A nanobody against a Bacteroidales four helix bundle protein

The surface this nanobody covers is a mostly helical patch on a four helix bundle protein from Bacteroidales, where acidic and polar side chains lie beside hydrophobic ones. Every structure and binding effect described here is computed rather than measured.

Target sequence: MASRRLLKKSIKNISSELFNDCVLLHCTHPEKTSRSEELMQEILLLNVEYVKRINHTGKGSERQFYRKLRKEFVEKAIALSKTISEA

Starting nanobody (VHH) sequence: QVQLQESGGGLVQPGGSLRLSCAASGFTISDYSMSWVRQAPGEGREWVSRISRFGGSTYYADSVKGRFTIARDNVKNTLYLLMDSLKSDDTAVYYCARIDVDIVFGEYSHYWGQGTQVTVSS

Predicted starting complex, target first:
Amino acid sequence: MASRRLLKKSIKNISSELFNDCVLLHCTHPEKTSRSEELMQEILLLNVEYVKRINHTGKGSERQFYRKLRKEFVEKAIALSKTISEA
Amino acid sequence: QVQLQESGGGLVQPGGSLRLSCAASGFTISDYSMSWVRQAPGEGREWVSRISRFGGSTYYADSVKGRFTIARDNVKNTLYLLMDSLKSDDTAVYYCARIDVDIVFGEYSHYWGQGTQVTVSS
């Protein structure tokens, strides 16, 4: 497992990629402004939630916890990416 | 001062190929997510392709998948769009764009070039 710092960086980078896609939707489809803004907020909250969970991890089973958390985040990110592409 | 200059457009027959270039100045192209966006006559803008600053992953609109390739040359600080199997529906002005995001504050900005015309007709 990468360090806690590297995991937070990965979450931020992936969230930034999703946010970039929403900005593209926002700039190219003004009729979808309400939807693109909703998705932007969801991505911001996703980033905050997962960074917060990493910061509050106790000792003992950090590697198992981080592995599971990374998998959960990636699954949510893939679902959001599909939702953005279909918006 | 951020500047984007597209070139390489022109008139081409259906089934033909073109390579578009976007020369960037005032910033290092590999530090940003870069996109191609097109606008056909009388229509809104349509996103075409994006290349990620993280690892160089590439993404394409369904309408161009398998026909277009986005690439960058970090030495020349230039973004490319290689267009193959061109169709009349690809006729548009093509813009190079840089999108900046700040996920911590939920802020963004964007920069566009002046565009280059691609015309596909028999």
């Amino acid at each position: 497992m990468a360090s806690r710092r590297l995991l937070k960086k990965s979450i931020k980078n992936i969230s930034s990629e999703l946010f970039n896609d929403c900005v593209l939707l926002h700039c190219t489809h003004p009729e979808k402004t309400s939807r693109s803004e909703e998705l932007m907020q969801e991505i911001l909250l996703l980033n905050v939630e997962y960074v917060k969970r990493i910061n509050h991890t106790g000792k003992g089973s950090e590697r198992q916890f981080y592995r599971k958390l990374r998998k959960e985040f990636v699954e949510k990110a893939i679902a959001l990416s599909k939702t953005i592409s279909e918006a | 001062q951020v500047q984007l200059q597209e070139s390489g457009g022109g008139l081409v027959q259906p089934g033909g190929s073109l390579r578009l270039s976007c020369a960037a100045s005032g910033f290092t192209i590999s530090d940003y997510s870069m996109s191609w966006v097109r606008q056909a006559p009388g229509e809104g803008r349509e996103w075409v392709s994006r290349i990620s600053r993280f690892g160089g992953s590439t993404y394409y609109a369904d309408s161009v998948k398998g026909r277009f390739t986005i690439a960058r040359d970090n030495v020349k600080n230039t973004l490319y769009l290689l267009m193959d199997s061109l169709k009349s529906d690809d006729t548009a002005v093509y813009y190079c764009a840089r999108i900046d995001v700040d996920i911590v504050f939920g802020e963004y900005s964007h920069y566009w070039g002046q565009g280059t015309q691609v015309t596909v007709s028999s």

Residues are numbered sequentially along each chain, not by an antibody scheme. At the start, the binder's CDR2 loop meets target N13, E17 and D21, its CDR3 loop lies along the helix from target K12 to C27 and reaches L44 and N47, and its framework rests against target L24 and T28. Each round makes one or more swaps in the parent sequence, meaning the best binder so far.

Round 1. Does S52E+Y108H leave binding unchanged?

Prediction: No, computed binding goes down sharply. In the parent, S52 in CDR2 hydrogen bonds to target E17, while Y108 in CDR3 lies against target F19 and V23 and hydrogen bonds to H26. The variant cannot be placed reliably on the target. A glutamate near E17 could be repelled, and histidine offers less hydrophobic surface, but the two effects cannot be separated.

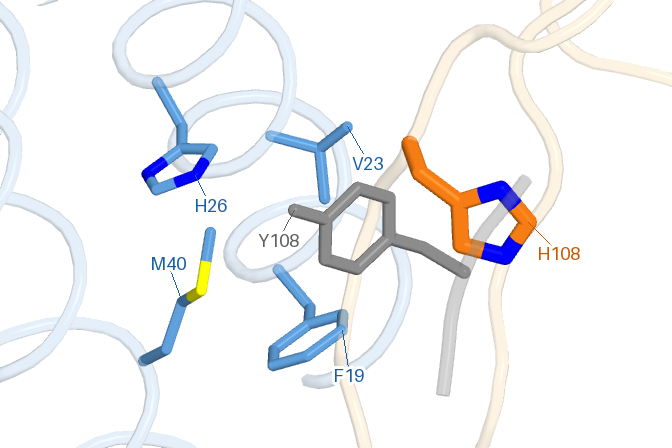
Y108H laid onto the parent's pose near target F19, V23 and H26, with the old side chain gray, the new one orange and target residues blue. Each close-up shows one of several predicted models, with close polar atoms joined by dashes; a bond that most other predictions lack is treated as absent in the text.

Round 2. Suppose Y108A is swapped in alone. Would that be an upgrade?

Prediction: No, a large downgrade, with no dependable binding arrangement. Alanine has neither the ring that covered target F19 and V23 nor the hydroxyl for H26, which suggests that the interface leans heavily on this side chain.

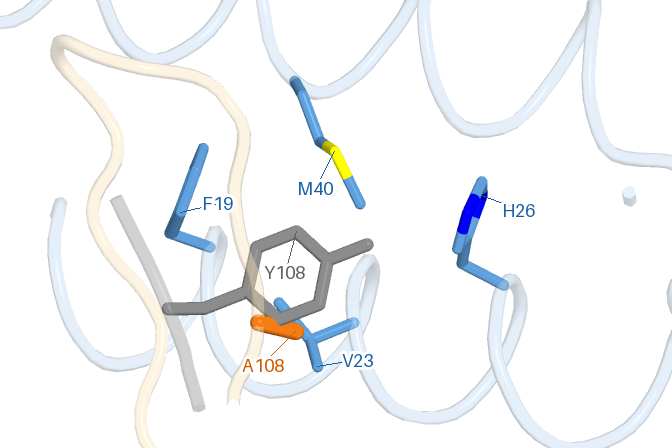
Y108A overlaid on the parent's pose beside target F19, V23, H26 and M40.

Round 3. Is Y108P a neutral change as far as binding goes?

Prediction: No, it is expected to be highly detrimental. Again the binder finds no convincing position. Proline removes the aromatic surface facing target F19 and V23, and may also constrain the CDR3 backbone.

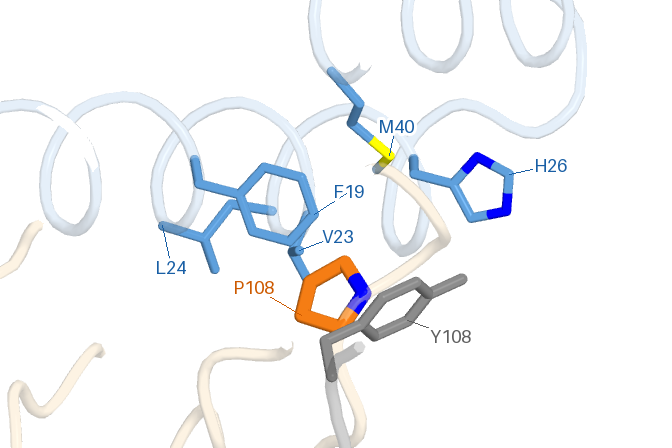
Y108P overlaid on the parent's pose near target F19, V23, L24 and H26.

Round 4. What effect does S33H+I99T have on affinity?

Prediction: Modelled affinity decreases. In CDR1, histidine rests against target N20, which S33 only grazed. In CDR3, I99 contacted target N20, V23 and L24 and made a backbone hydrogen bond to N20, whereas the smaller, more polar threonine just brushes N20 and V23. Lost hydrophobic packing is a plausible cause, though neither swap is tested alone.

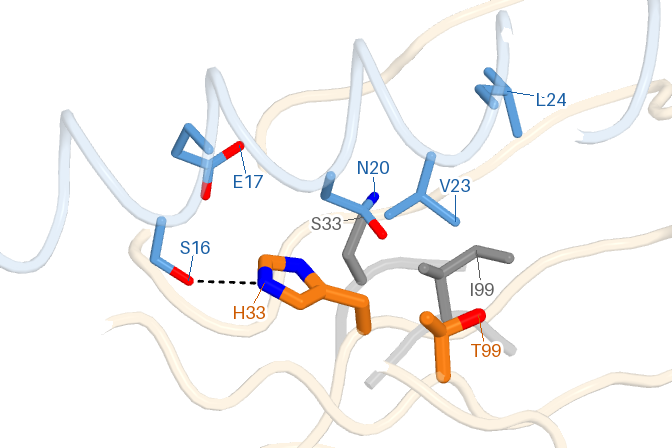
S33H+I99T with target S16, E17, N20, V23 and L24.

Round 5. Relative to the parent sequence, would S52Y raise or lower binding?

Prediction: Raise it, most likely. Serine hydrogen bonded to target E17; tyrosine instead hydrogen bonds to target D21 and lies against it, so its longer reach may suit this acidic patch. Binder S33 gains a hydrogen bond to target E17, binder R50 one to target N20, and binder W47 now touches D21. The salt bridge from R50 to E17 is lost, as is the bond from binder Y108 to target H26. S52Y is carried forward.

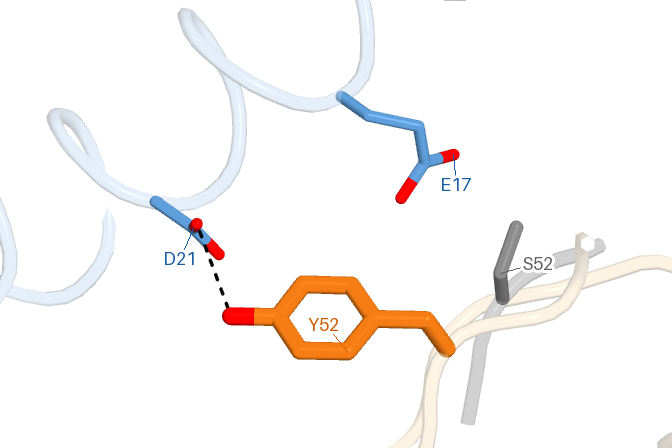
S52Y beside target E17 and D21.

Round 6. What does D102N do to binding?

Prediction: Nothing notable; modelled binding holds steady. Neither aspartate nor asparagine at this CDR3 position keeps a lasting contact with the target, which may be why removing the charge matters little. The parent keeps D102.

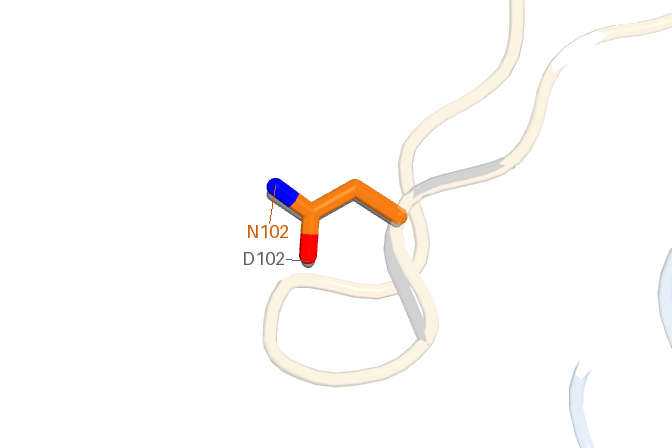
D102N, with no target residue close enough to be drawn.

Round 7. Does E107S+Y108M leave binding unchanged?

Prediction: No, computed binding drops steeply. In the parent's CDR3, E107 only skims target F19, while Y108 sits against F19, V23 and M40. The variant has no reliable docked arrangement. Methionine is hydrophobic, but its flexible chain may be a poor substitute for a flat ring, although this pair alone cannot establish that.

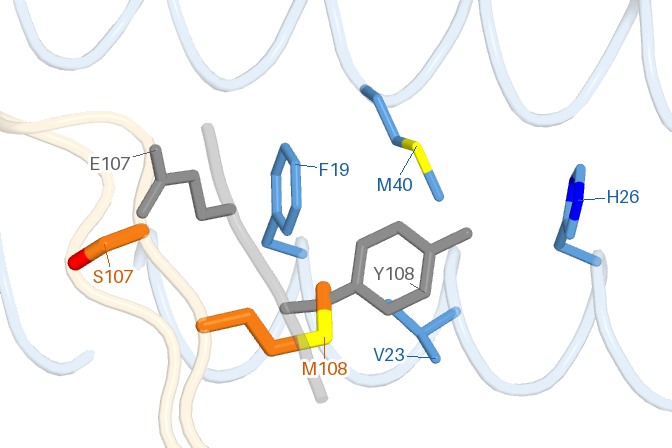
E107S+Y108M near target F19, V23, H26 and M40.

Round 8. Suppose G55A+E107S is swapped in. Would that be an upgrade?

Prediction: Yes, an upgrade. Position 55 in CDR2 has no steady target contact before or after, and position 107 still only skims target F19. Elsewhere, binder R45 gains a backbone hydrogen bond to target H29 and binder Y52 settles against target E17, while binder R53 loses its salt bridge to E17 and binder Y108 its packing against F19. These contacts do not clearly explain the gain, and neither swap can take sole credit. Both are carried forward. That E107S is tolerated here points to Y108M as the likelier problem in round 7.

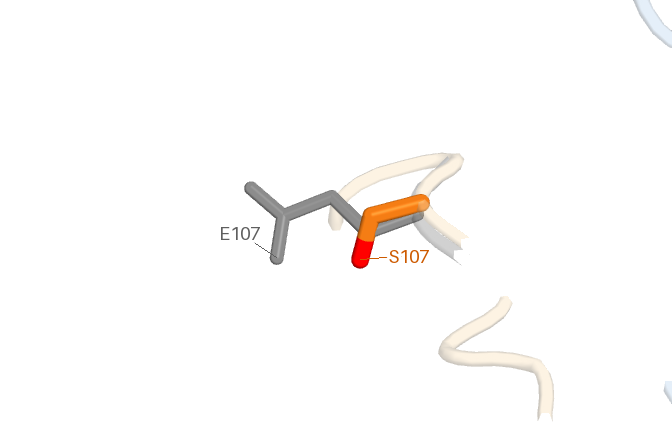
E107S, with no target residue near enough to appear.

Round 9. Is G106M neutral for binding?

Prediction: No, it is strongly detrimental in the model. Glycine in CDR3 lightly touched target F19 and L44, and methionine presses against both as well as M40. However, binder I103 loses target K12 and N47, and binder R45 loses its bond to target H29. The added bulk may displace the loop, or the loop may need glycine's flexibility.

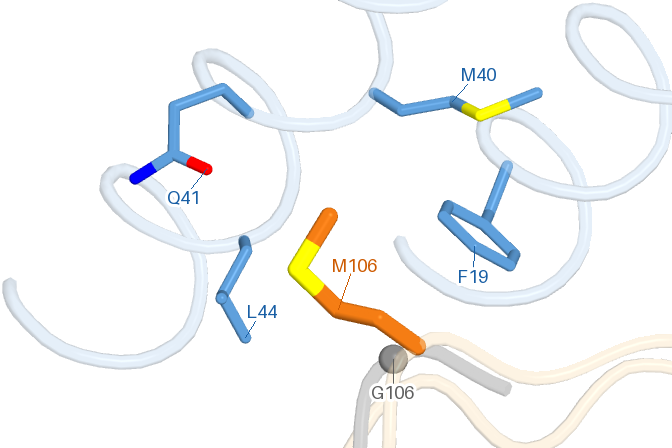
G106M among target F19, M40, Q41 and L44.

Round 10. How does G106F+H110F affect affinity?

Prediction: Computed affinity decreases greatly. The parent's CDR3 has G106 close to target F19 and L44, and H110 against target C27; the variant yields no trustworthy complex. Crowding at 106 would agree with round 9, but H110F may also contribute.

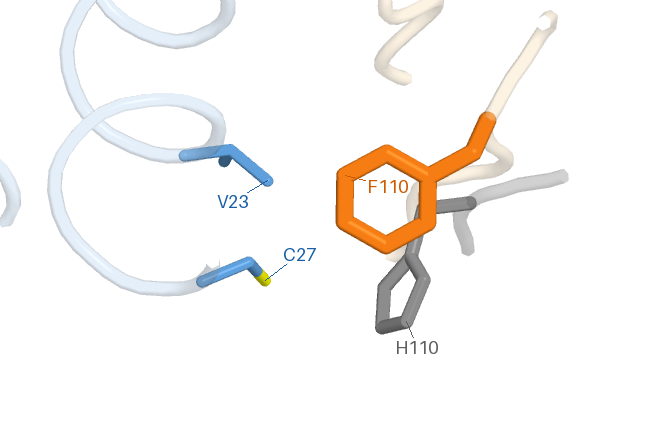
H110F beside target V23 and C27.

Round 11. Compared with the parent sequence, would I99Y raise or lower binding?

Prediction: Lower it, most likely by a wide margin. Isoleucine fits against target N20, V23 and L24, with its backbone bonded to N20, whereas the tyrosine variant cannot be docked with confidence. The ring may be too large for a site that seems to suit a medium-sized aliphatic group.

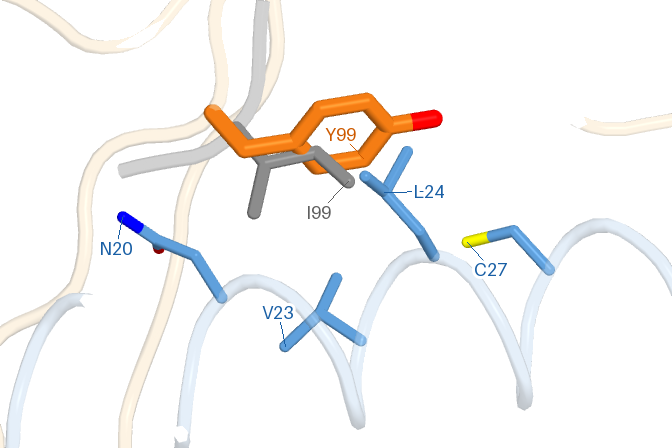
I99Y near target N20, V23, L24 and C27.

Round 12. What does Y108A do to binding in the current parent?

Prediction: It greatly weakens modelled binding, as in round 2. Tyrosine here contacts target V23 and M40, and alanine reaches only V23. Binder H110 loses target C27 and binder R45 loses target T28 and H29, although binder W47 picks up T28. Removing the ring appears to loosen neighbouring contacts too.

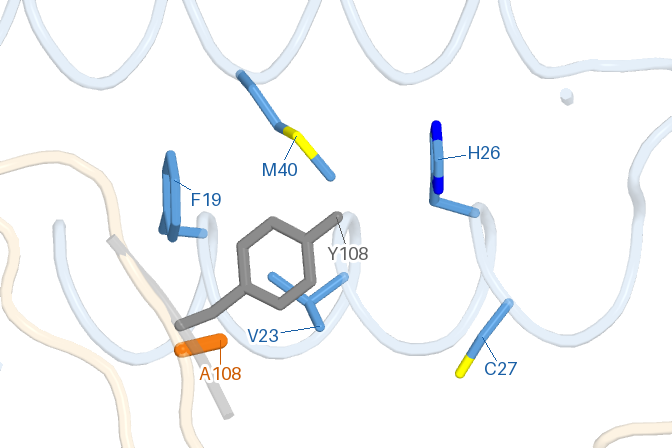
Y108A with target F19, V23, H26, C27 and M40.

Round 13. Does Y108W leave binding unchanged?

Prediction: No, computed binding goes up. Tryptophan keeps tyrosine's contacts with target V23 and M40 and recovers F19, while binder I99 gives up target L24. A broad aromatic face probably covers this hydrophobic patch better, which fits the poor showing of variants with histidine, alanine, proline or methionine here. Y108W is carried forward.

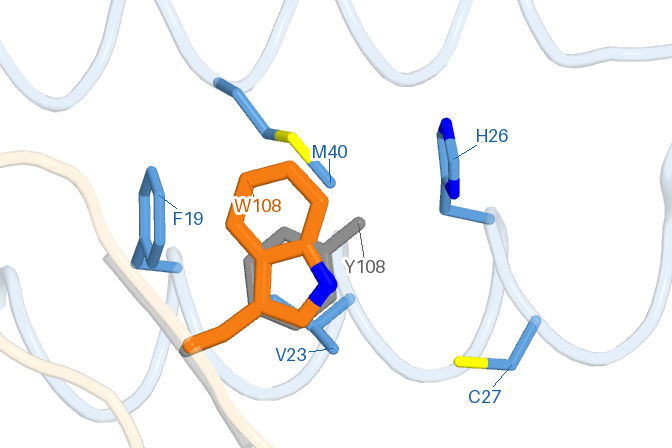
Y108W with target F19, V23, H26, C27 and M40.

Round 14. Suppose H110R is swapped in. Would that be an upgrade?

Prediction: No, a large downgrade. Both side chains touch target C27, so the local contact does not explain it. In the binder's framework, R45 loses its bond to target H29, and W47 loses target L25 and its hydrogen bond to T28. Those losses may outweigh new links from binder S33 and R53 to target E17 and from binder I99 to target L24.

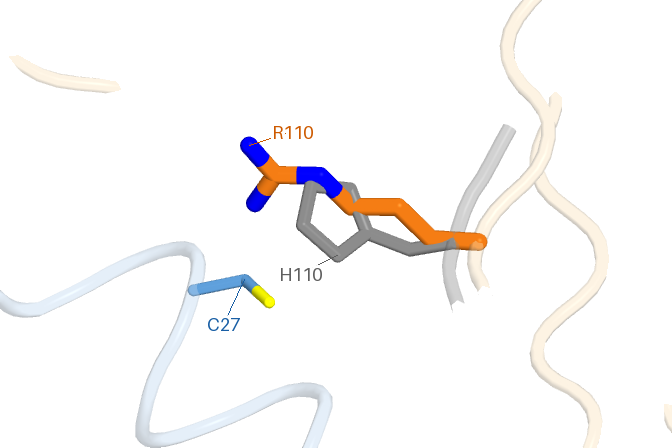
H110R beside target C27.

Round 15. Is R50Y a neutral change for binding?

Prediction: No, it is expected to be very detrimental. This CDR2 arginine forms a salt bridge with target D21, hydrogen bonds to N20 and lies along N20 and L24. Tyrosine instead touches target L24 and C27, and the binder shifts. Binder Y52 and Y59 find new contacts, but binder R45 loses target T28 and H29, and binder W47 loses target D21. The charge pair probably helps hold the binder in register.

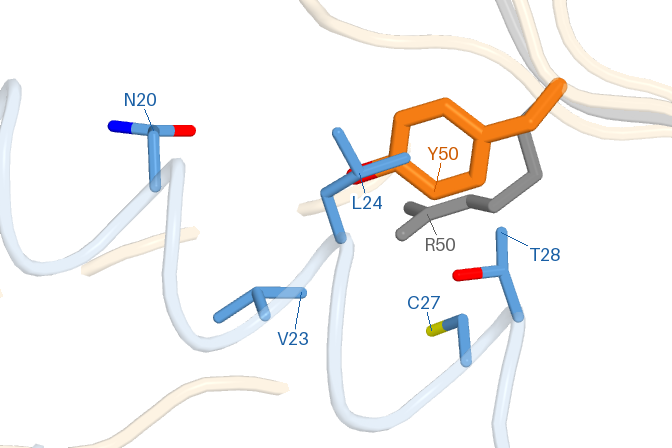
R50Y, with the parent laid onto the new pose, near target N20, V23, L24, C27 and T28.

Round 16. What effect does F54M have on affinity?

Prediction: Modelled affinity decreases. Phenylalanine in CDR2 covers target N13 and E17 and makes a backbone hydrogen bond to E17, while methionine retains only N13. The gains and losses seen elsewhere in round 14 recur. A rigid ring may seat this loop against the helix better than a flexible chain does.

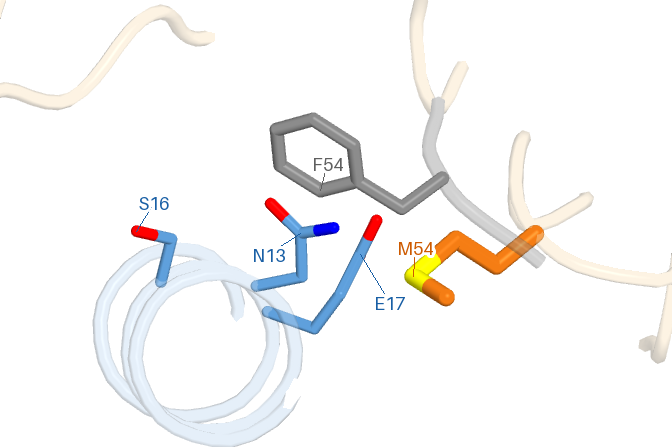
F54M near target N13, S16 and E17.

Round 17. Relative to the parent sequence, would R50L raise or lower binding?

Prediction: Lower it, most likely by a lot. Leucine touches target L24 and C27 but cannot reproduce arginine's salt bridge to D21 or hydrogen bond to N20. The binder shifts, its Y52 and R53 moving against target N20, and it suffers the same framework losses as in round 15. Hydrophobic contact alone seems insufficient at position 50.

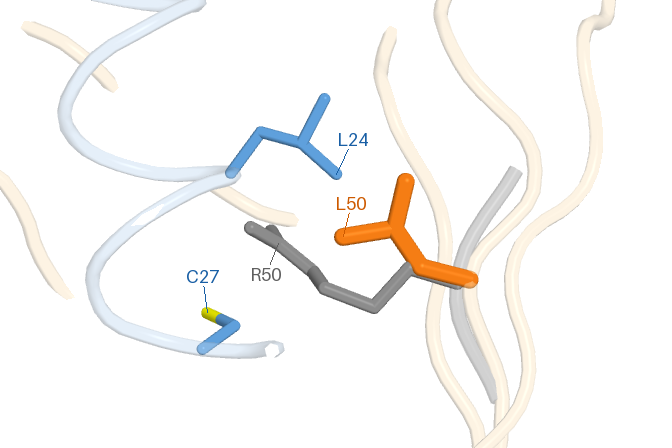
R50L, with the parent laid onto the new pose, beside target L24 and C27.

The best design overall is S52Y+G55A+E107S+Y108W, from round 13. It is predicted to bind far better than the start, and its interface is modelled with confidence.

Its sequence: QVQLQESGGGLVQPGGSLRLSCAASGFTISDYSMSWVRQAPGEGREWVSRIYRFAGSTYYADSVKGRFTIARDNVKNTLYLLMDSLKSDDTAVYYCARIDVDIVFGSWSHYWGQGTQVTVSS

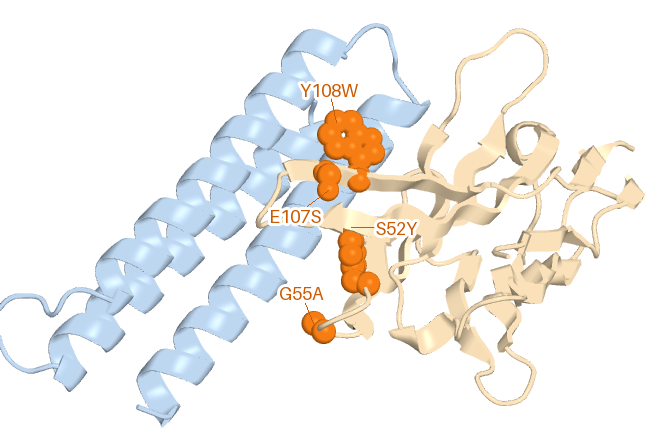
The whole final complex, with the target pale blue, the binder pale orange and the side chains that differ from the start as orange spheres.

Over the target's polar patch, the predictions favor arginine at binder position 50 to engage target D21 and N20, tyrosine at 52 to hydrogen bond to D21, and phenylalanine at 54 against target N13 and E17. Over the hydrophobic patch, they favor a large aromatic residue at binder position 108, preferably tryptophan, covering target F19, V23 and M40, with isoleucine at 99 against target N20 and V23. Binder V101 and I103 extend this packing, and framework V37, R45, W47 and W112 gather around target L24 and T28, though none of these is varied. Alanine at 55 and serine at 107 are favored as a pair, and position 102 tolerates asparagine.

The predictions also favor keeping the binder's G106 and H110. They count against bulk at 106, tyrosine at 99, arginine at 110, losing the ring at 54 or 108, and losing the positive charge at 50. Extra contact at one position appears to help only when the rest of the interface stays seated.